# Reading a nanobody interface, replacement by replacement

The target is a putative pterin-4-alpha-carbinolamine dehydratase from the Patescibacteria group.

Target sequence: MKIHLTDKKCVACEGGIPPLTPDEIAVFQPQVSEWIVSKDGLSISRELTFKDFKEAVSFLNEVANVAEEEGHHPDINLHAFRKVSITLSTHAISGLSENDFIVAAKIDQLV

Starting nanobody, numbered sequentially along the chain: EVKLVESGGGLVQPGGSLRLSCAASGSGKILYVMGWYRQTPGKQRDLVADILRDGTTNYGDSVKGRFTISRDNTKNTVYLQMNSLKPEDTAVYYCYGYSHASAPYWGQGTQVTVSS

Modelled complex:
Amino acid sequence: MKIHLTDKKCVACEGGIPPLTPDEIAVFQPQVSEWIVSKDGLSISRELTFKDFKEAVSFLNEVANVAEEEGHHPDINLHAFRKVSITLSTHAISGLSENDFIVAAKIDQLV
Amino acid sequence: EVKLVESGGGLVQPGGSLRLSCAASGSGKILYVMGWYRQTPGKQRDLVADILRDGTTNYGDSVKGRFTISRDNTKNTVYLQMNSLKPEDTAVYYCYGYSHASAPYWGQGTQVTVSS
Repeated sequence: MKIHLTDKKCVACEGGIPPLTPDEIAVFQPQVSEWIVSKDGLSISRELTFKDFKEAVSFLNEVANVAEEEGHHPDINLHAFRKVSITLSTHAISGLSENDFIVAAKIDQLV
Repeated sequence: EVKLVESGGGLVQPGGSLRLSCAASGSGKILYVMGWYRQTPGKQRDLVADILRDGTTNYGDSVKGRFTISRDNTKNTVYLQMNSLKPEDTAVYYCYGYSHASAPYWGQGTQVTVSS
């Protein structure tokens, strides 16, 4: 039975637990298939291109709202005036948690 | 694939009111823009109103002050409150919407007829 990531809520992630394994990541990745898992398996990222600078900034403000609601924040890069790179990881465990995938899925709703 | 389903059209007397709604389903995405165009036979579709995901609205000149657009992002639904209706508001009203990465989606239309 599949559980939709967008129906979930981020929970605080304390240090001392291991990051997601490759097998666990493989369970979530199909729901966020546009996101690229880093070579070391410690982050996920997505690059987006918008019509113009104003649409890119509008999108980022909506991403900020998701991040604040979930209490889990991505790294964001706006460059070339309309290109946005978003990277998710969980610093407390130096790797990926379910929270990274929850936020990624909710960001995908805004694209 | 996004499917748009309109409701709320019908026959109403001049000066009356109608409320249209349009729900988007099918993709799990919250559309960036939702709104309505209207069309009378033999003419191009004219913008009635649209609303961005952040609540920013845009109205056609002929409906300003009489129509109010709103949306509920949790239901991916847009609403058009039409007050002080006039015979010239008679048209087929088409819901439309789009995301950052898509061409517009269109509903099948709902007839609004303002007549005594």

All structures here are computer models, and their effects on binding are predicted rather than measured.

## Tyr32Met and Arg53Lys

Problem: The starting nanobody, our first template, has no reliable pose on the target. What happens with Tyr32Met in CDR1 and Arg53Lys in CDR2?

Solution: The pair is predicted to be damaging. The pose stays uncertain, so contacts offer no explanation.

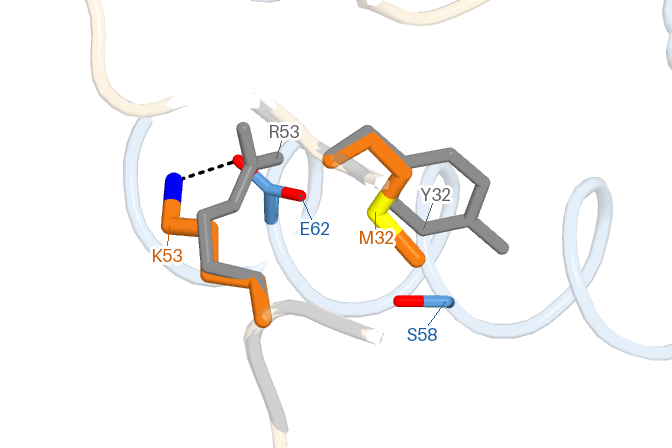
Overlay of Tyr32Met and Arg53Lys by target Ser58 and Glu62, with old side chains gray, new ones orange and target residues blue. Throughout, dashed lines are the polar contacts of just the one model drawn; the discussion ignores those that don't recur across predictions.

## Gly28Asn and Ser99Gly

Problem: With no dependable contacts yet, how do Gly28Asn in CDR1 and Ser99Gly in CDR3 fare?

Solution: They are predicted to improve binding, and this candidate becomes the template. A pose emerges, with Asn28 hydrogen-bonding to target Thr6 and, through its backbone, Gln109, while Gly99 grazes Val111. Either replacement could be responsible.

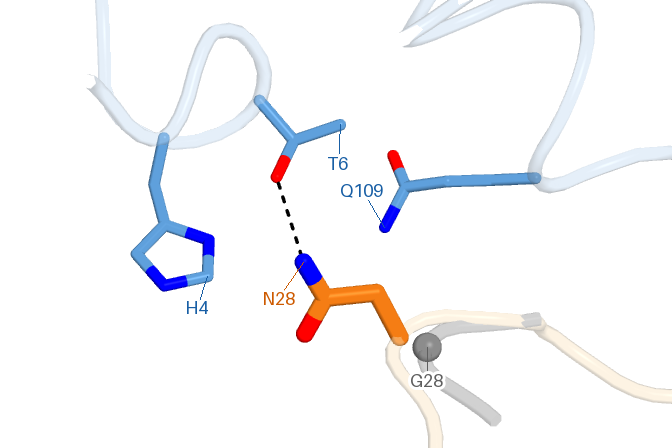
Gly28Asn with target His4, Thr6 and Gln109.

## Asp54Leu and Gly99Asp

Problem: Asp54 in CDR2 brushes target Ser58 and Glu62, and Gly99 brushes Val111. What do Asp54Leu and Gly99Asp do?

Solution: Binding is predicted to weaken sharply, and the pose becomes uncertain. Such faint contacts hardly explain why.

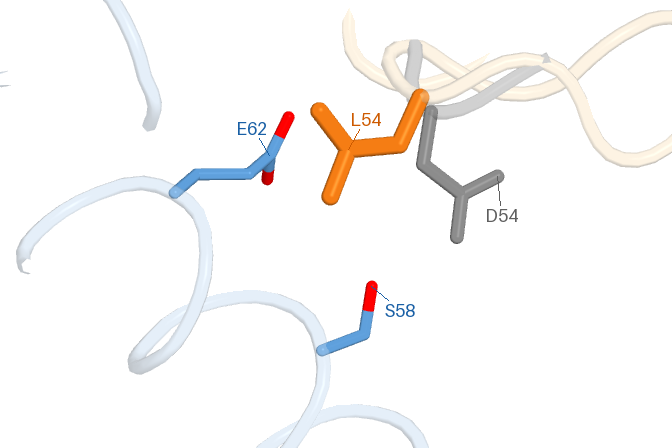
Overlay of Asp54Leu by target Ser58 and Glu62.

## Ile30Val, Arg53Ser and Gly99Arg

Problem: Ile30 packs against target Gln109, with a backbone hydrogen bond. Arg53 salt-bridges Glu62 and hydrogen-bonds to the Leu110 backbone, while Gly99 skims Val111. What follows from Ile30Val, Arg53Ser and Gly99Arg?

Solution: The trio is predicted to impair binding, leaving no reliable pose. Serine cannot form arginine's salt bridge, a plausible but unisolated cause.

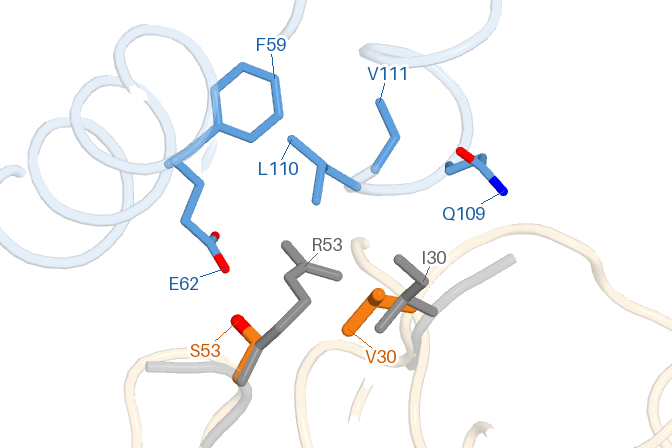
Overlay of Arg53Ser and Ile30Val by target Glu62, Gln109 and Leu110.

## Lys29Ser, Arg53Ile and Gly99Ala

Problem: Lys29 grazes target Asp108 and Gln109, Arg53 holds Glu62 and Leu110, and Gly99 lies by Val111. What about Lys29Ser, Arg53Ile and Gly99Ala?

Solution: This candidate is predicted to be severely damaging, again without a settled pose. Isoleucine offers the acidic Glu62 no counter-charge, though the other replacements may contribute.

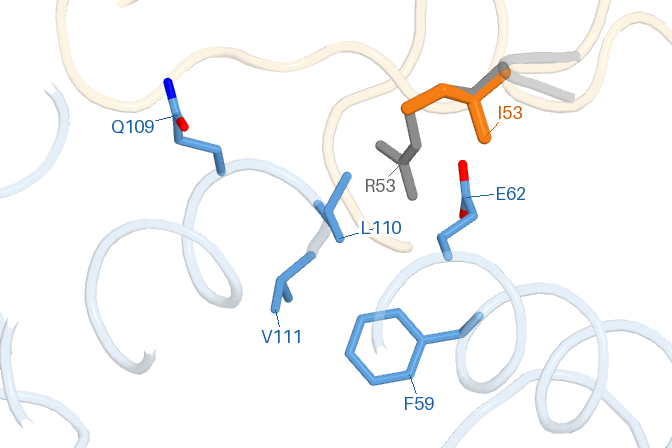
Overlay of Arg53Ile by target Phe59, Glu62 and Leu110.

## Ser27Arg, Asn28Lys and His100Phe

Problem: Ser27 has no lasting contact, and Asn28 bonds to target Thr6 and Gln109. His100, in CDR3, rests against Phe50, Glu55, Phe59 and Val111. How do Ser27Arg, Asn28Lys and His100Phe change things?

Solution: Together they are predicted to strengthen binding, giving a new template with a shifted pose. Arg27 takes over the bonds to target Thr6 and Gln109, and Lys28 lies against Gln109 and Val111. Phe100 packs on Phe50, Glu55, Ser58, Phe59, Glu62 and Leu110, pairing backbones with the last. Its nonpolar ring probably suits the target's aromatic patch.

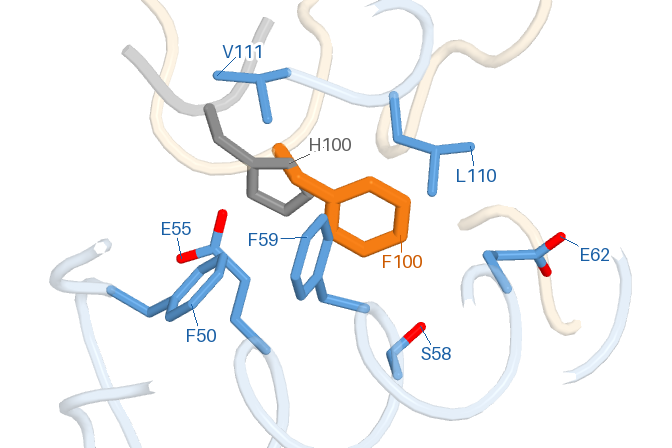
His100Phe with target Phe50, Phe59 and Leu110.

## Tyr98Arg

Problem: Tyr98 in CDR3 makes no steady contact. Does Tyr98Arg matter?

Solution: It is predicted to be advantageous and joins the template. Arg98 forms a salt bridge with target Glu55, so complementary charge is the likely reason. Nanobody Asp54 and Thr56 also engage target Lys54.

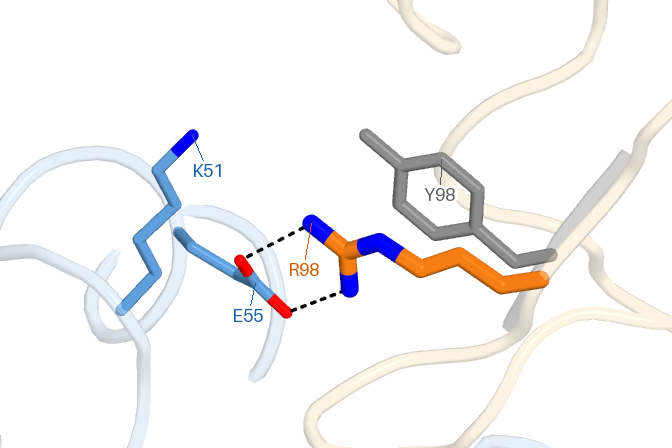
Tyr98Arg with target Lys51 and Glu55.

## Leu31Phe and Pro104Gly

Problem: Neither Leu31 in CDR1 nor Pro104 in CDR3 consistently touches the target. What should we expect from Leu31Phe and Pro104Gly?

Solution: The pair is predicted to improve binding and is kept. Neither new residue makes steady contact, but nanobody Ser102 gains packing on target Val111, and Lys28 on Gln109. The effect may be indirect, through loop shape.

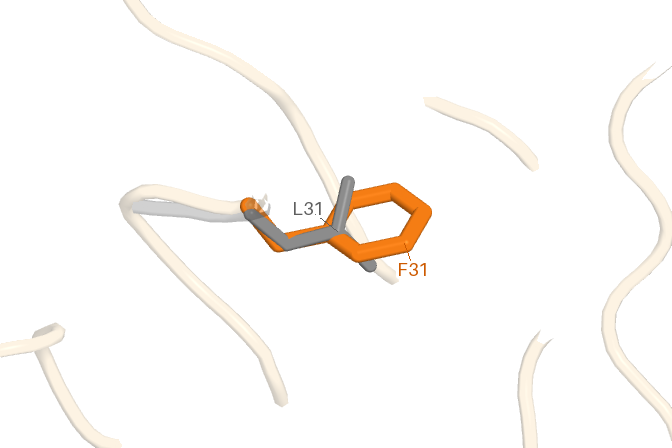
Leu31Phe, with no target residue close enough to draw.

## Asn58Lys and Phe100His

Problem: Nanobody Asn58 in CDR2 has no stable partner, whereas Phe100 covers target Phe50, Ser58, Phe59, Glu62 and Leu110. What comes of Asn58Lys and Phe100His?

Solution: Weaker binding is predicted. Lys58 finds no partner. His100 adds hydrogen bonds to target Ser58 and the Leu110 backbone but loses packing on Glu62 and Leu110, suggesting that coverage matters more here than polar bonds.

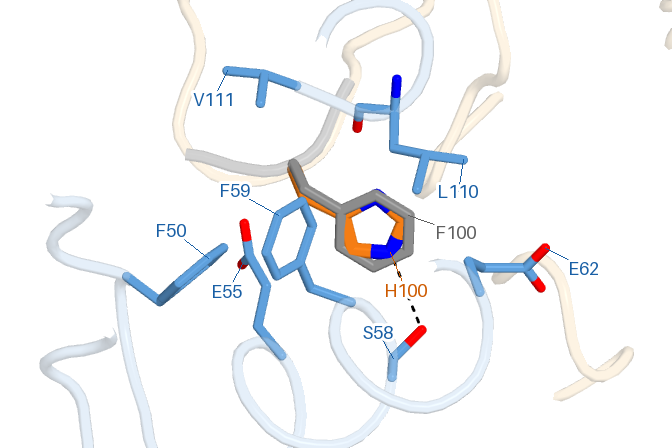
Phe100His with target Phe50, Ser58, Phe59 and Leu110.

## Lys28Asn

Problem: Lys28 leans on target Gln109. What does Lys28Asn do?

Solution: It is predicted to be tolerated, and the template stays unchanged. Asn28 bonds to target Gln109 through its backbone, and nanobody Arg27 gains a salt bridge with target Asp7. Lysine seems dispensable here.

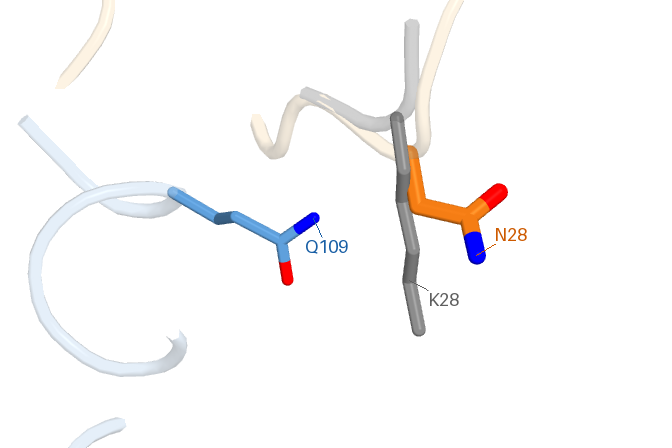
Lys28Asn with target Gln109.

## Ser102His

Problem: Ser102 in CDR3 sits against target Val111. How does Ser102His fare?

Solution: It is predicted to impair binding greatly. His102 only grazes Val111, while nanobody Phe100 loses target Phe50 and Ala101 loses its bond to Glu55. The larger side chain probably unseats the loop.

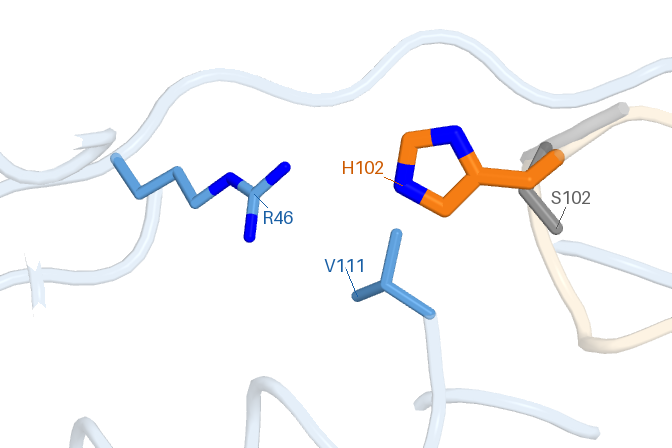
Ser102His with target Arg46 and Val111.

## Gly99Lys

Problem: Gly99 lightly touches target Glu55, Leu110 and Val111. What is the effect of Gly99Lys?

Solution: The prediction is essentially neutral, so the template keeps glycine. Lys99 bonds to the backbones of target Gln109 and Val111, but nanobody Lys29 and Ile30 lose their bonds to those residues. Gains and losses apparently cancel.

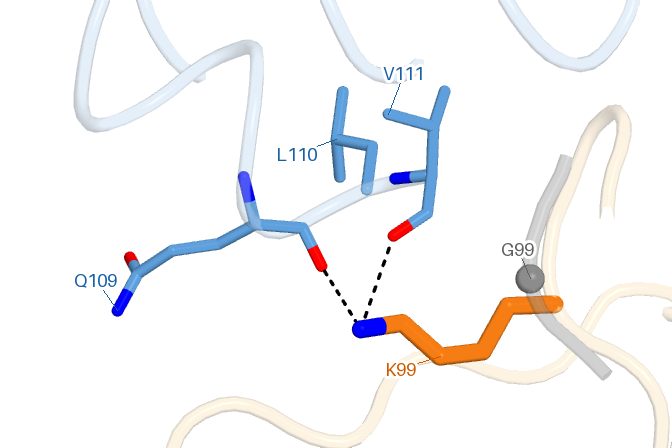
Gly99Lys with target Gln109, Leu110 and Val111.

## Tyr32Phe and Phe100Leu

Problem: Tyr32 packs against target Glu55 and Ser58, and Phe100 occupies the patch around Phe50 and Phe59. What happens with Tyr32Phe and Phe100Leu?

Solution: The candidate is predicted to weaken binding markedly. Phe32 keeps its predecessor's contacts, but Leu100 no longer packs on target Ser58, Glu62 or Leu110, and nanobody Asp54 loses its salt bridge. Leucine's smaller surface is the likelier culprit.

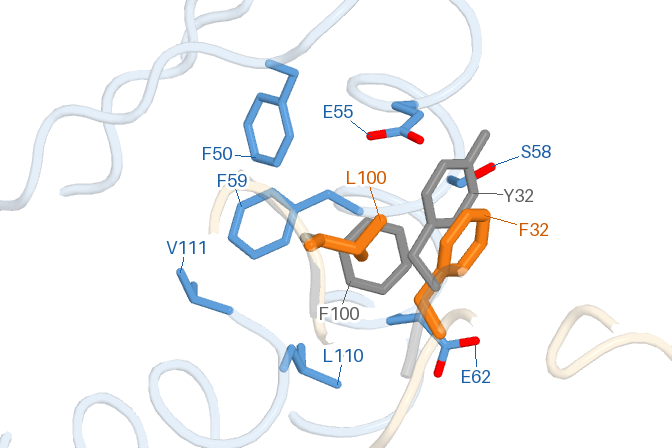
Phe100Leu and Tyr32Phe with target Phe50, Glu55, Ser58 and Phe59.

## Ile30Val

Problem: Ile30 touches target Leu110 and pairs backbones with Gln109. What does Ile30Val do alone?

Solution: It is predicted to be tolerated and is not adopted. Valine preserves both contacts, so the extra carbon seems unimportant.

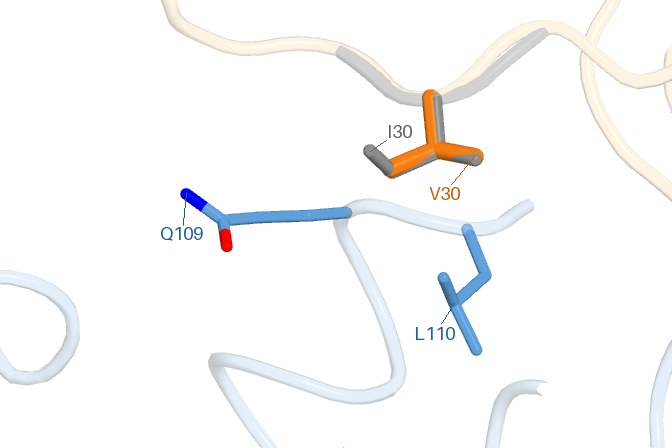
Ile30Val with target Gln109 and Leu110.

## Lys29Arg

Problem: Lys29 hydrogen-bonds to the backbone of target Val111. Does Lys29Arg make a difference?

Solution: It is predicted to strengthen binding and enters the template. Arg29 bonds to target Gln109 and packs on Gln109 and Leu110. With charge unchanged, the broad guanidinium group probably supplies the advantage.

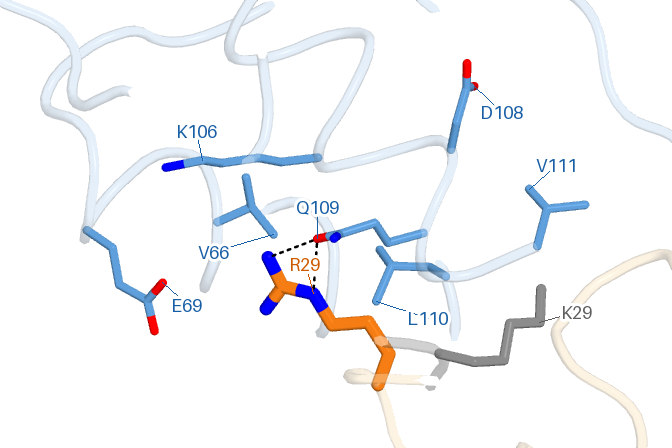
Lys29Arg with target Gln109, Leu110 and Val111.

## Phe100Ile

Problem: Phe100 spans target Phe50, Glu55, Ser58, Phe59, Glu62 and Leu110, with a backbone bond to Leu110. What about Phe100Ile?

Solution: This replacement is predicted to be highly damaging. The pose shifts, the backbone bond goes, and Ile100 reaches only target Phe50, Phe59 and Val111. Hydrophobicity alone seems insufficient without the large, flat ring.

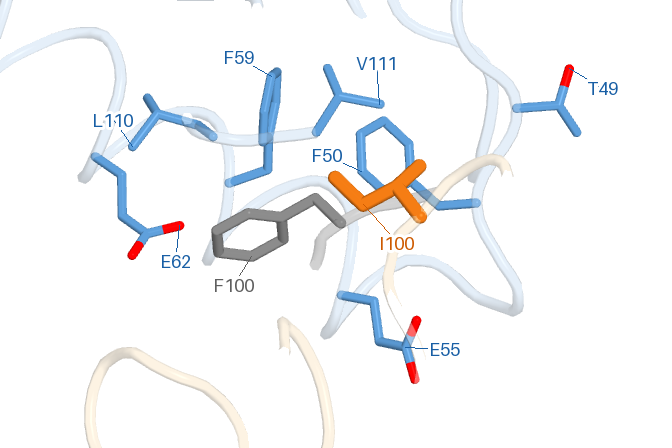
Phe100Ile with target Phe50, Phe59 and Val111.

## Ala101Met

Problem: Ala101 in CDR3 packs on target Leu48 and Phe50, and its backbone bonds to Glu55. How does Ala101Met fare?

Solution: Much weaker binding is predicted. Met101 additionally touches target Thr49 and Val111, but the Glu55 bond disappears, as does nanobody Ser102's packing. Extra bulk probably pushes the backbone out of place.

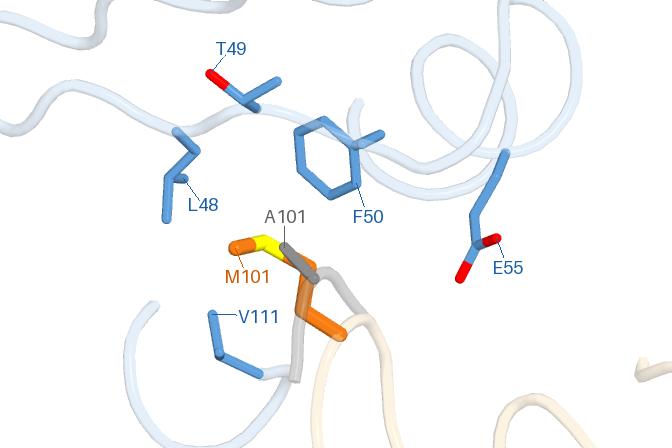
Ala101Met with target Leu48, Thr49, Phe50 and Glu55.

## Arg53Tyr and Ala101Trp

Problem: Arg53 salt-bridges target Glu62, and Ala101 nestles against Leu48 and Phe50. What do Arg53Tyr and Ala101Trp do?

Solution: They are predicted to impair binding severely, and no reliable pose remains. Lost charge, crowding by tryptophan, or both could be responsible.

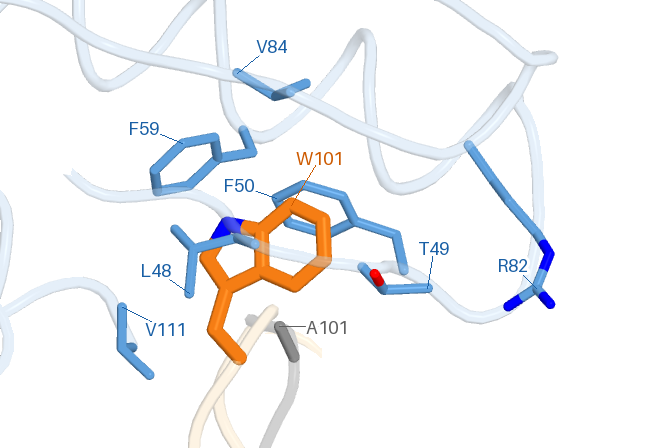
Overlay of Ala101Trp by target Leu48, Phe50 and Phe59.

## Arg29Ser and Thr56Trp

Problem: Arg29 engages target Gln109 and Leu110, and Thr56 in CDR2 hydrogen-bonds to target Lys54. What follows from Arg29Ser and Thr56Trp?

Solution: The pair is predicted to be very damaging. Ser29 makes no steady contact, and Trp56 merely rests against Lys54. Each gives up a hydrogen bond, and their effects cannot be separated.

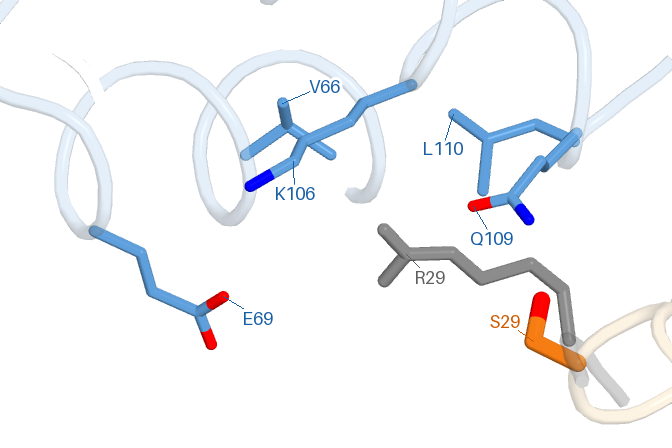
Arg29Ser with target Gln109 and Leu110.

## What this target wants

The best design is the Lys29Arg candidate, which also carries Ser27Arg, Gly28Lys, Leu31Phe, Tyr98Arg, Ser99Gly, His100Phe and Pro104Gly. It has a confidently modelled interface and is predicted to bind far better than the start.

Final sequence: EVKLVESGGGLVQPGGSLRLSCAASGRKRIFYVMGWYRQTPGKQRDLVADILRDGTTNYGDSVKGRFTISRDNTKNTVYLQMNSLKPEDTAVYYCYGRGFASAGYWGQGTQVTVSS

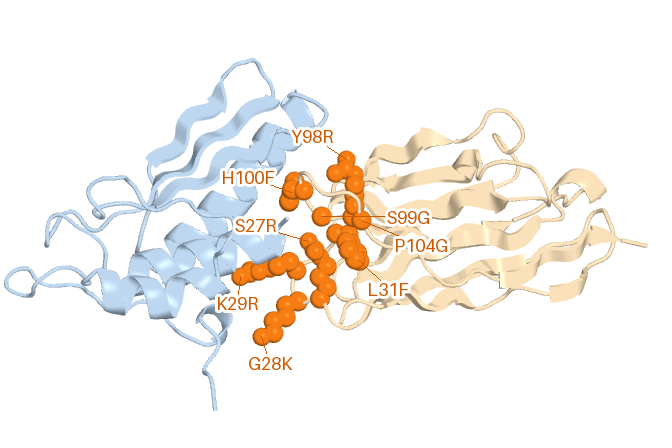
The whole final complex, with the target pale blue, the nanobody pale orange and side chains that differ from the start as orange spheres.

The predictions favor phenylalanine at nanobody position 100, against target Phe50, Phe59 and Leu110, followed by small residues at 101 and 102. Around this core they favor complementary charges: Arg98 for target Glu55, Arg53 for target Glu62, and Asp54, alongside the hydrogen-bonding Thr56, for target Lys54. Nanobody Tyr32 packs on target Glu55, while Arg27 and Arg29 hold the target's end, Gln109 to Val111. Positions 28, 30 and 99 allow some variation.

The predictions argue against aliphatic residues at 100 and bulk at 101 or 102. They also discourage replacing Arg53, although it is only ever changed alongside other residues.